Antibody mutations at a site on PCNA

An arginine projects from a helix of the target, beside a sheet rich in hydrophobic residues. That target is proliferating cell nuclear antigen (PCNA), the sliding clamp of DNA replication, here from environmental samples and possibly just one domain. The binder is an antibody Fv, numbered sequentially along each chain. All structures and outcomes here come from computational prediction, not from an assay.

Target: MIKLEFSAKTSTSNEWKAVISAITTLVEEATFEATVEGISFRGMDPSHVALIDISWPNSAFEKYDCDSDIKFGVRIDEFSKLIKRAEKKDSIEINISDDNMLLVSIGKNKNTK

Starting design: VH: EVKLVESGGGLVQPGGSLKLSCATSGFTFEYYAMYWVRQNSEKRLEWVAFISDDGSEKFYADIVKGRFTISRDNAKNTLYLQMSRLKSEDTAMYYCTRDDVNIKQPNKSNPTLDDWGQGTLVTVSA VL: DIQMTQTTSSLSASLGDRVTISCRASQDIKNLLNWYQQKPDGTVKLLIFYTIKQYSGVPSRFSGSGSGTDYSLTISNLEQEDIATYFCQQNYNERFTFGGGTKLEIL

Folding the sequences together gives this model.
Amino acid sequence: MIKLEFSAKTSTSNEWKAVISAITTLVEEATFEATVEGISFRGMDPSHVALIDISWPNSAFEKYDCDSDIKFGVRIDEFSKLIKRAEKKDSIEINISDDNMLLVSIGKNKNTK
Amino acid sequence: EVKLVESGGGLVQPGGSLKLSCATSGFTFEYYAMYWVRQNSEKRLEWVAFISDDGSEKFYADIVKGRFTISRDNAKNTLYLQMSRLKSEDTAMYYCTRDDVNIKQPNKSNPTLDDWGQGTLVTVSA
Amino acid sequence: DIQMTQTTSSLSASLGDRVTISCRASQDIKNLLNWYQQKPDGTVKLLIFYTIKQYSGVPSRFSGSGSGTDYSLTISNLEQEDIATYFCQQNYNERFTFGGGTKLEIL
């Protein structure tokens, strides 16, 4: 039986759009770390020794459920293409299963749009 | 509201040709890969063709390869299927479908068809 | 290609019942399985993706389960609007395939 180890849902797509915009100029792949306290990313620009530290507290999410510390990696160009599909009012939900499947869902409210 | 509206179906003799169209609205068409899926009289659903968001990649089910051509016009928000050398086995309801945004990382295509048109009927009969 | 089998082609049930529709894959598909509803007028909608995840706007009475080669769709508290044919679909690879469908009728 599949179990979801991590779920995080934003009320809009703006948050993920902002995070991806900040990261896309620096790296081609990013590993995000999720803990009970929130999602974070730390990375370095290969051209200079510069640390990018992005933290996103659990309180910023409409839904946040994290059983234990987990990491998930994405190709930024692919993830950016997904996020571009979302309109500003759309929710973004990330789910990670216990067999390490990353699910990215865009939620549309038919009654509001 | 996402809308997919197929047209161009009809009755055609074996060996004939038809061009199907799918007019889309309510979403940014150029961001989505698109599919044609057909349903025969026995209600079996079968993937027919795929086209990437920018049209640079096209793939076909083996049974239609060489006879069908998928294309898109992103300026007109329209998907096409050119069908040639039609056979009786091609008789089906043809659906235009959109790939969902859900993915399995990395480097995998896992089609999830979240929006379907109403279909257009193609009948190949002597 | 991966064959998807829905052994039950039709099923009758009463309003308020709980029904389960089965789907079997010819190989392990690693939970990459979707469920679709086709209404009598031909309208097709996505219900469940990745075996268990409800698509946006889908009533909670629809749920999915399974692993490996064996998968199920469960519909609780059947309603009149649930009259439809239900299809499973593997998306383990880009050459996706569908089950033959299970037609649900309400007595």

Problem: How does light-chain Y50Q, in CDR-L2, compare with the starting design?

Solution: Predicted binding is far weaker. The tyrosine lies against target I2, S97, M101 and L103 and hydrogen-bonds to S97 and D99. With glutamine, the complex cannot be placed reliably. Glutamine can form hydrogen bonds but probably cannot replace the broad ring.

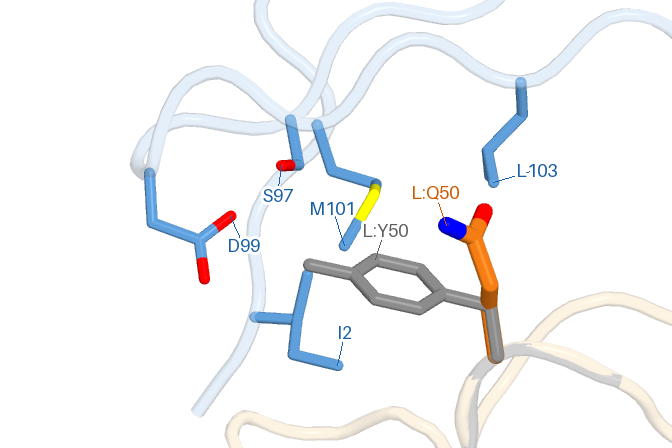
Light-chain Y50Q, overlaid on the earlier pose by target I2, S97, D99, M101 and L103, with the old side chain gray, the new orange and the target blue. In every panel, a dashed line is a polar contact in that particular model; a bond that most other predictions lack is treated as absent in the text.

Problem: What does heavy-chain K104F do in CDR-H3?

Solution: It comes out far ahead in the prediction and becomes the running best. Lysine only grazes target M101 and L102. Phenylalanine nestles against target E78, F79, L82, L102 and V104, and its backbone pairs with that of L102. Heavy-chain N102 also pairs with the target V104 backbone. In this pose, the ring seems to cover a largely hydrophobic patch between helix and strand.

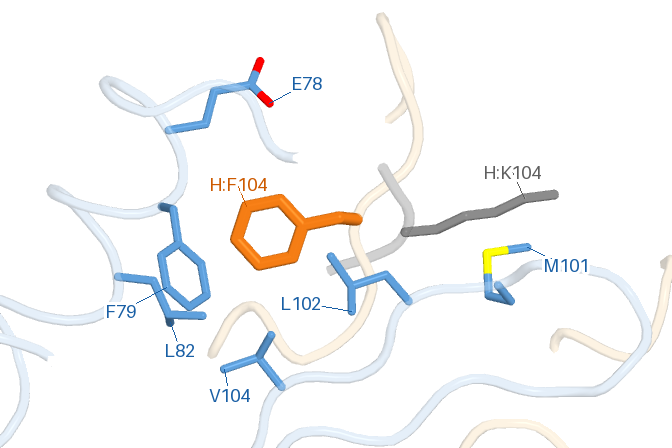
Heavy-chain K104F beside target E78, F79, L82, L102 and V104.

Problem: What about heavy-chain Y32F, in CDR-H1, with heavy-chain F104R?

Solution: The pair is computed to be unfavorable. Either ring at 32 rests on target R85. Arginine keeps its packing and backbone bond with target L102 but leaves E78, F79, L82 and V104. Uncovering that patch may be costly, though the two mutations are not separated here.

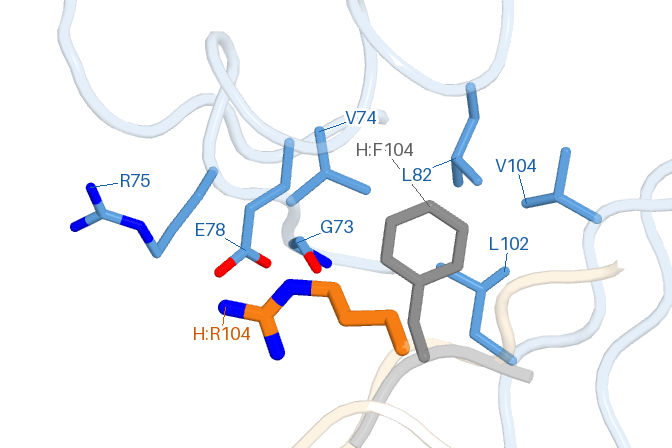
Heavy-chain F104R among target E78, L82, L102 and V104.

Problem: How does heavy-chain V101G, in CDR-H3, fare?

Solution: Predicted binding is improved, making this the running best. Both valine and glycine only brush target L82, R85 and V104. Nearby, heavy-chain D100 gains a backbone hydrogen bond to target R85 and heavy-chain N102 gains a bond to the target V104 backbone, while heavy-chain I103 leaves target L103. Glycine's flexibility may let the loop settle.

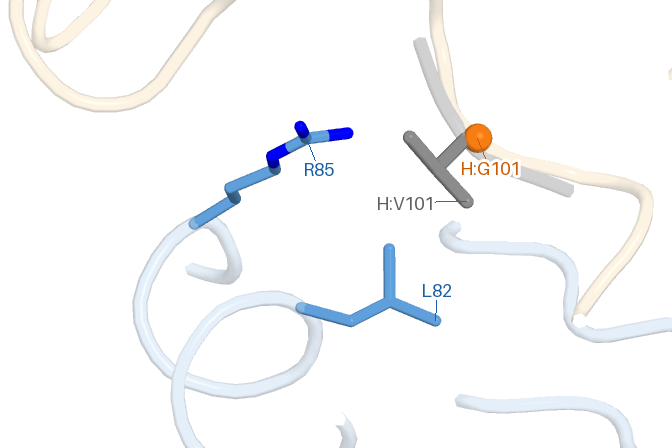
Heavy-chain V101G near target L82 and R85.

Problem: What follows from light-chain K53D in CDR-L2?

Solution: Predicted binding is sharply reduced. Lysine forms a salt bridge with target E93 and touches N95 and L103, although it also lies near target K63. The aspartate variant has no dependable pose. A short acidic side chain would lose the bridge and probably repel E93.

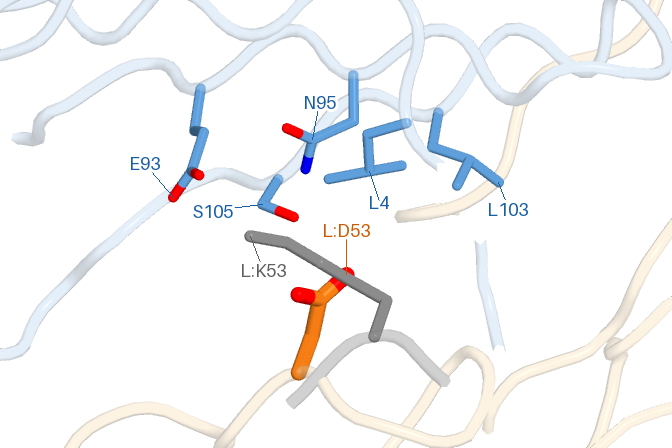
Light-chain K53D by target E93, N95 and L103.

Problem: What is the effect of heavy-chain Y32D?

Solution: The variant falls far behind in the prediction. Aspartate trades tyrosine's packing on target R85 for a salt bridge with it. An aromatic face against this arginine appears to be worth more than an opposite charge.

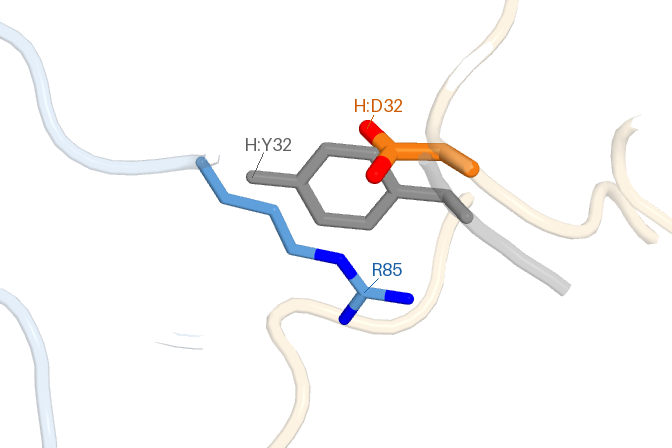
Heavy-chain Y32D next to target R85.

Problem: How does heavy-chain F104R do alongside light-chain N31H, in CDR-L1?

Solution: Predicted binding is stronger, and both mutations enter the running best. Histidine keeps asparagine's contact with target I2 and hydrogen bond to D99. Arginine gives up phenylalanine's contacts with target V74, E78, F79 and L102 and lies on L103 instead.

The loop's bonds shift too. Heavy-chain G101 replaces heavy-chain D99 and D100 in bonding to target R85, and heavy-chain N102 moves its backbone pairing off target V104, reaching S105 and I106. Heavy-chain I103 now occupies the hydrophobic patch. This rearrangement may explain why losing the ring is tolerated here, but neither mutation can be credited alone.

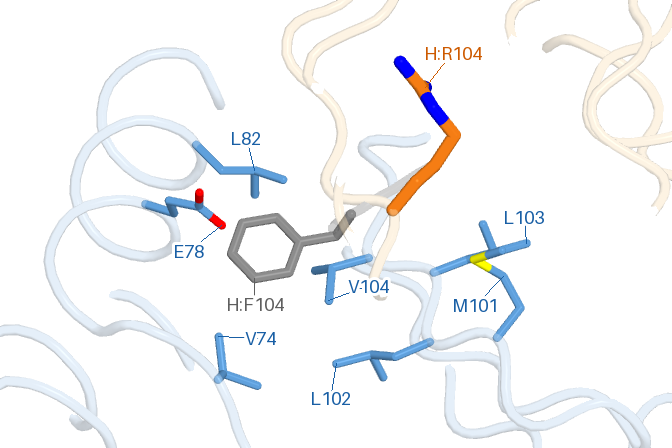
Heavy-chain F104R with target V74, E78, L102 and L103.

Problem: What happens with heavy-chain Y32F plus heavy-chain D53E, in CDR-H2?

Solution: Predicted binding is essentially unchanged, so neither is kept. The ring stays on target R85. Aspartate scarcely reaches target K81, whereas the longer glutamate forms a salt bridge with R85. The cost of shedding water may offset that charge pairing.

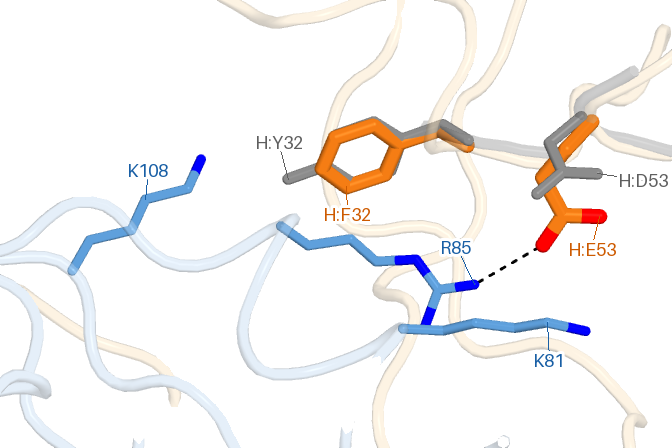
Heavy-chain Y32F and D53E near target K81 and R85.

Problem: Where do heavy-chain N102V and Q105F, both in CDR-H3, leave the design?

Solution: It comes out behind in the prediction. Valine touches target L103 in place of asparagine's contacts with V104 and S105 and its bond to the I106 backbone. Phenylalanine keeps the backbone pairing with target L102 and adds packing on V74 and R75, but loses glutamine's bond to the G73 backbone. Heavy-chain G101 also releases target R85. The added packing may not repay these losses.

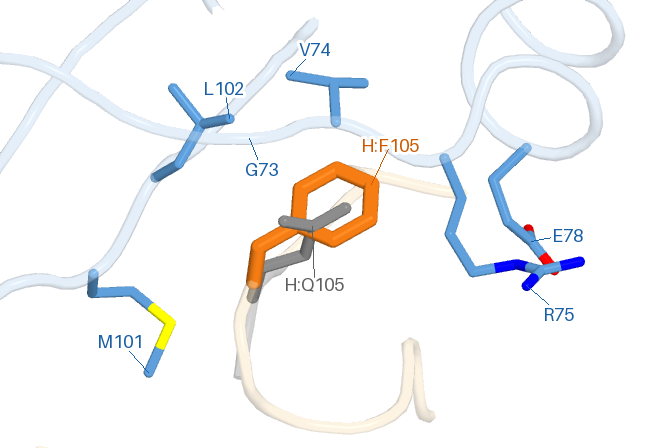
Heavy-chain Q105F by target G73, V74, R75 and L102.

Problem: What comes of heavy-chain R104F with heavy-chain P111G, also in CDR-H3?

Solution: Predicted binding is reduced. Phenylalanine keeps arginine's contact with target L103 and adds M101, without regaining its earlier patch. Heavy-chain P106 and light-chain L32 both lose target M101. Neither residue at 111 touches the target consistently. The ring may displace its neighbours, or glycine may loosen the loop.

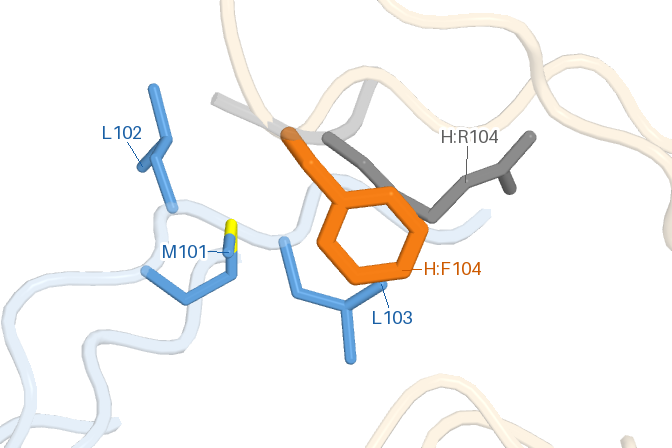
Heavy-chain R104F beside target M101 and L103.

Problem: How does heavy-chain I103L, in CDR-H3, compare?

Solution: It finishes about level in the prediction and is not adopted. Leucine loses target L82 but retains E78, F79, V104 and the backbone pairing with V104. The patch seems to accept either branched hydrophobic shape.

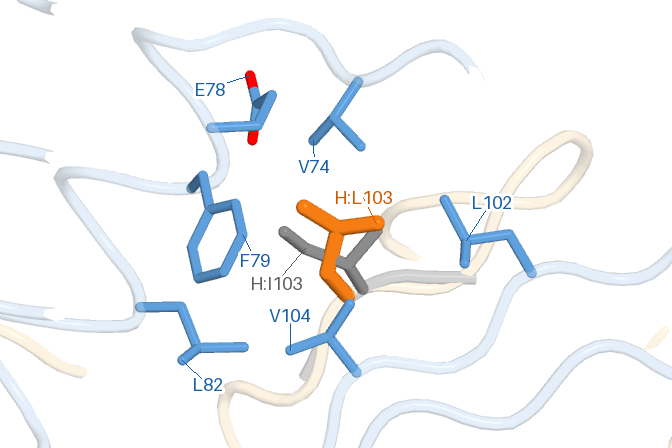
Heavy-chain I103L against target E78, F79, L82 and V104.

Problem: What do heavy-chain Y32F and A33D do together in CDR-H1?

Solution: They are computed to be roughly neutral, and the running best stands. The ring still meets target R85, and neither alanine nor aspartate at 33 makes lasting contact, so the new charge appears to find no target partner.

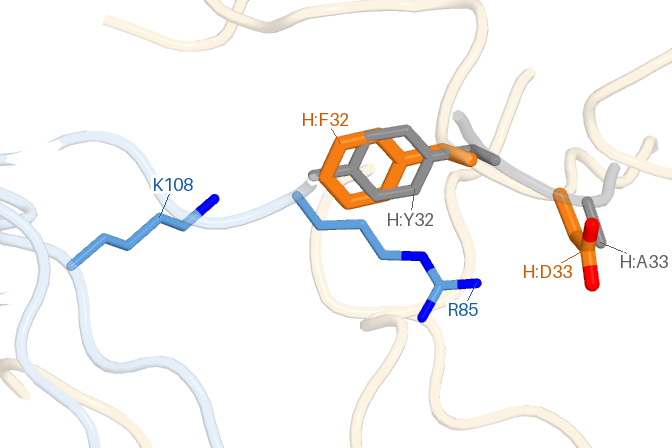
Heavy-chain Y32F and A33D, with target R85 and K108.

Problem: And heavy-chain Y32F by itself?

Solution: Predicted binding is about the same, and tyrosine stays. Both rings lie on target R85, suggesting that the hydroxyl contributes little.

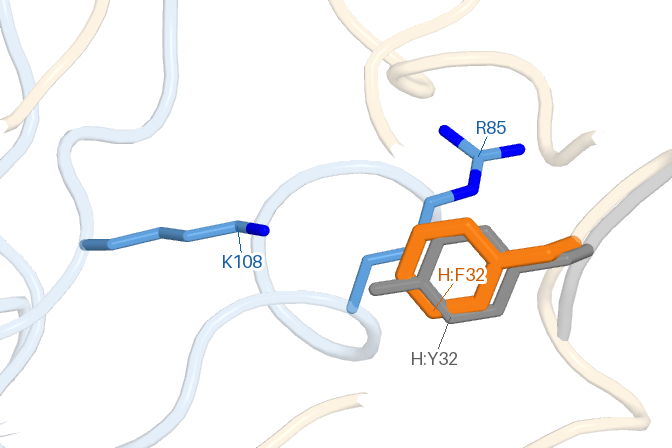
Heavy-chain Y32F, with target R85 and K108.

Problem: What does heavy-chain N102V do alone?

Solution: Predicted binding hardly moves, and the mutation is not kept. Valine loses the bond to target I106 and the contact with V104, but touches L103 and S105, perhaps compensating. The earlier setback with heavy-chain Q105F therefore probably reflects that mutation or the combination.

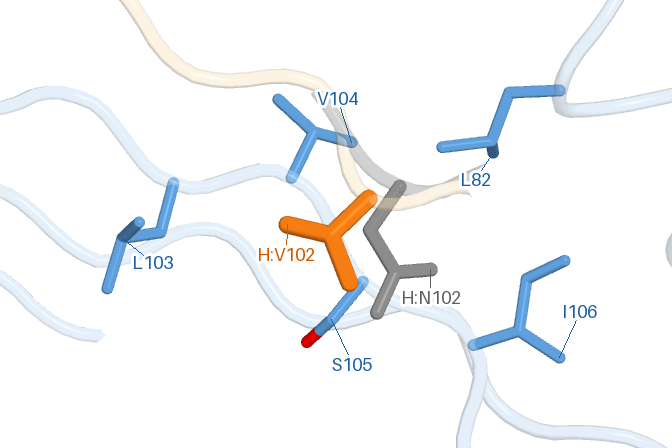
Heavy-chain N102V along target L103, V104, S105 and I106.

The overall best carries heavy-chain V101G and K104R and light-chain N31H. It comes out far ahead of the start in the prediction, with a confidently modelled interface.

Final design: VH: EVKLVESGGGLVQPGGSLKLSCATSGFTFEYYAMYWVRQNSEKRLEWVAFISDDGSEKFYADIVKGRFTISRDNAKNTLYLQMSRLKSEDTAMYYCTRDDGNIRQPNKSNPTLDDWGQGTLVTVSA VL: DIQMTQTTSSLSASLGDRVTISCRASQDIKHLLNWYQQKPDGTVKLLIFYTIKQYSGVPSRFSGSGSGTDYSLTISNLEQEDIATYFCQQNYNERFTFGGGTKLEIL

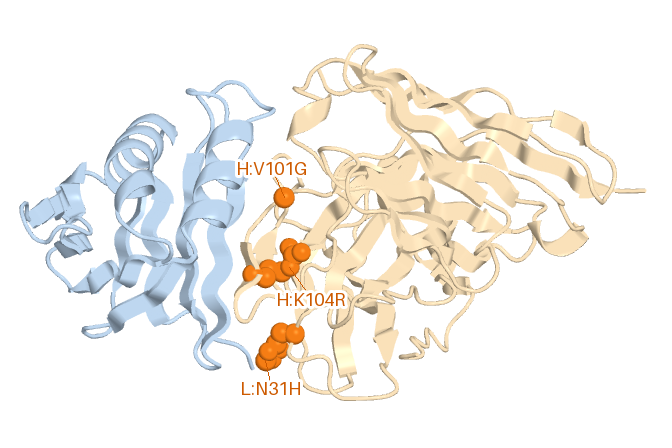
The final complex, with the target pale blue, the binder pale orange and side chains that differ from the start as orange spheres.

The predictions favor an aromatic ring at heavy-chain 32 against target R85, tyrosine at light-chain 50 across target I2, M101 and L103, and a positive side chain at light-chain 53 facing target E93. In CDR-H3, they favor glycine at 101, isoleucine or leucine at 103 on the patch around target F79 and V104, and backbone pairing with the target strand, with glutamine probably preferable to phenylalanine at 105. The choice at heavy-chain 104 depends on context, with arginine in the best design alongside light-chain H31. They disfavor glutamine at light-chain 50 and aspartate at light-chain 53 or heavy-chain 32, even where that aspartate gains a salt bridge.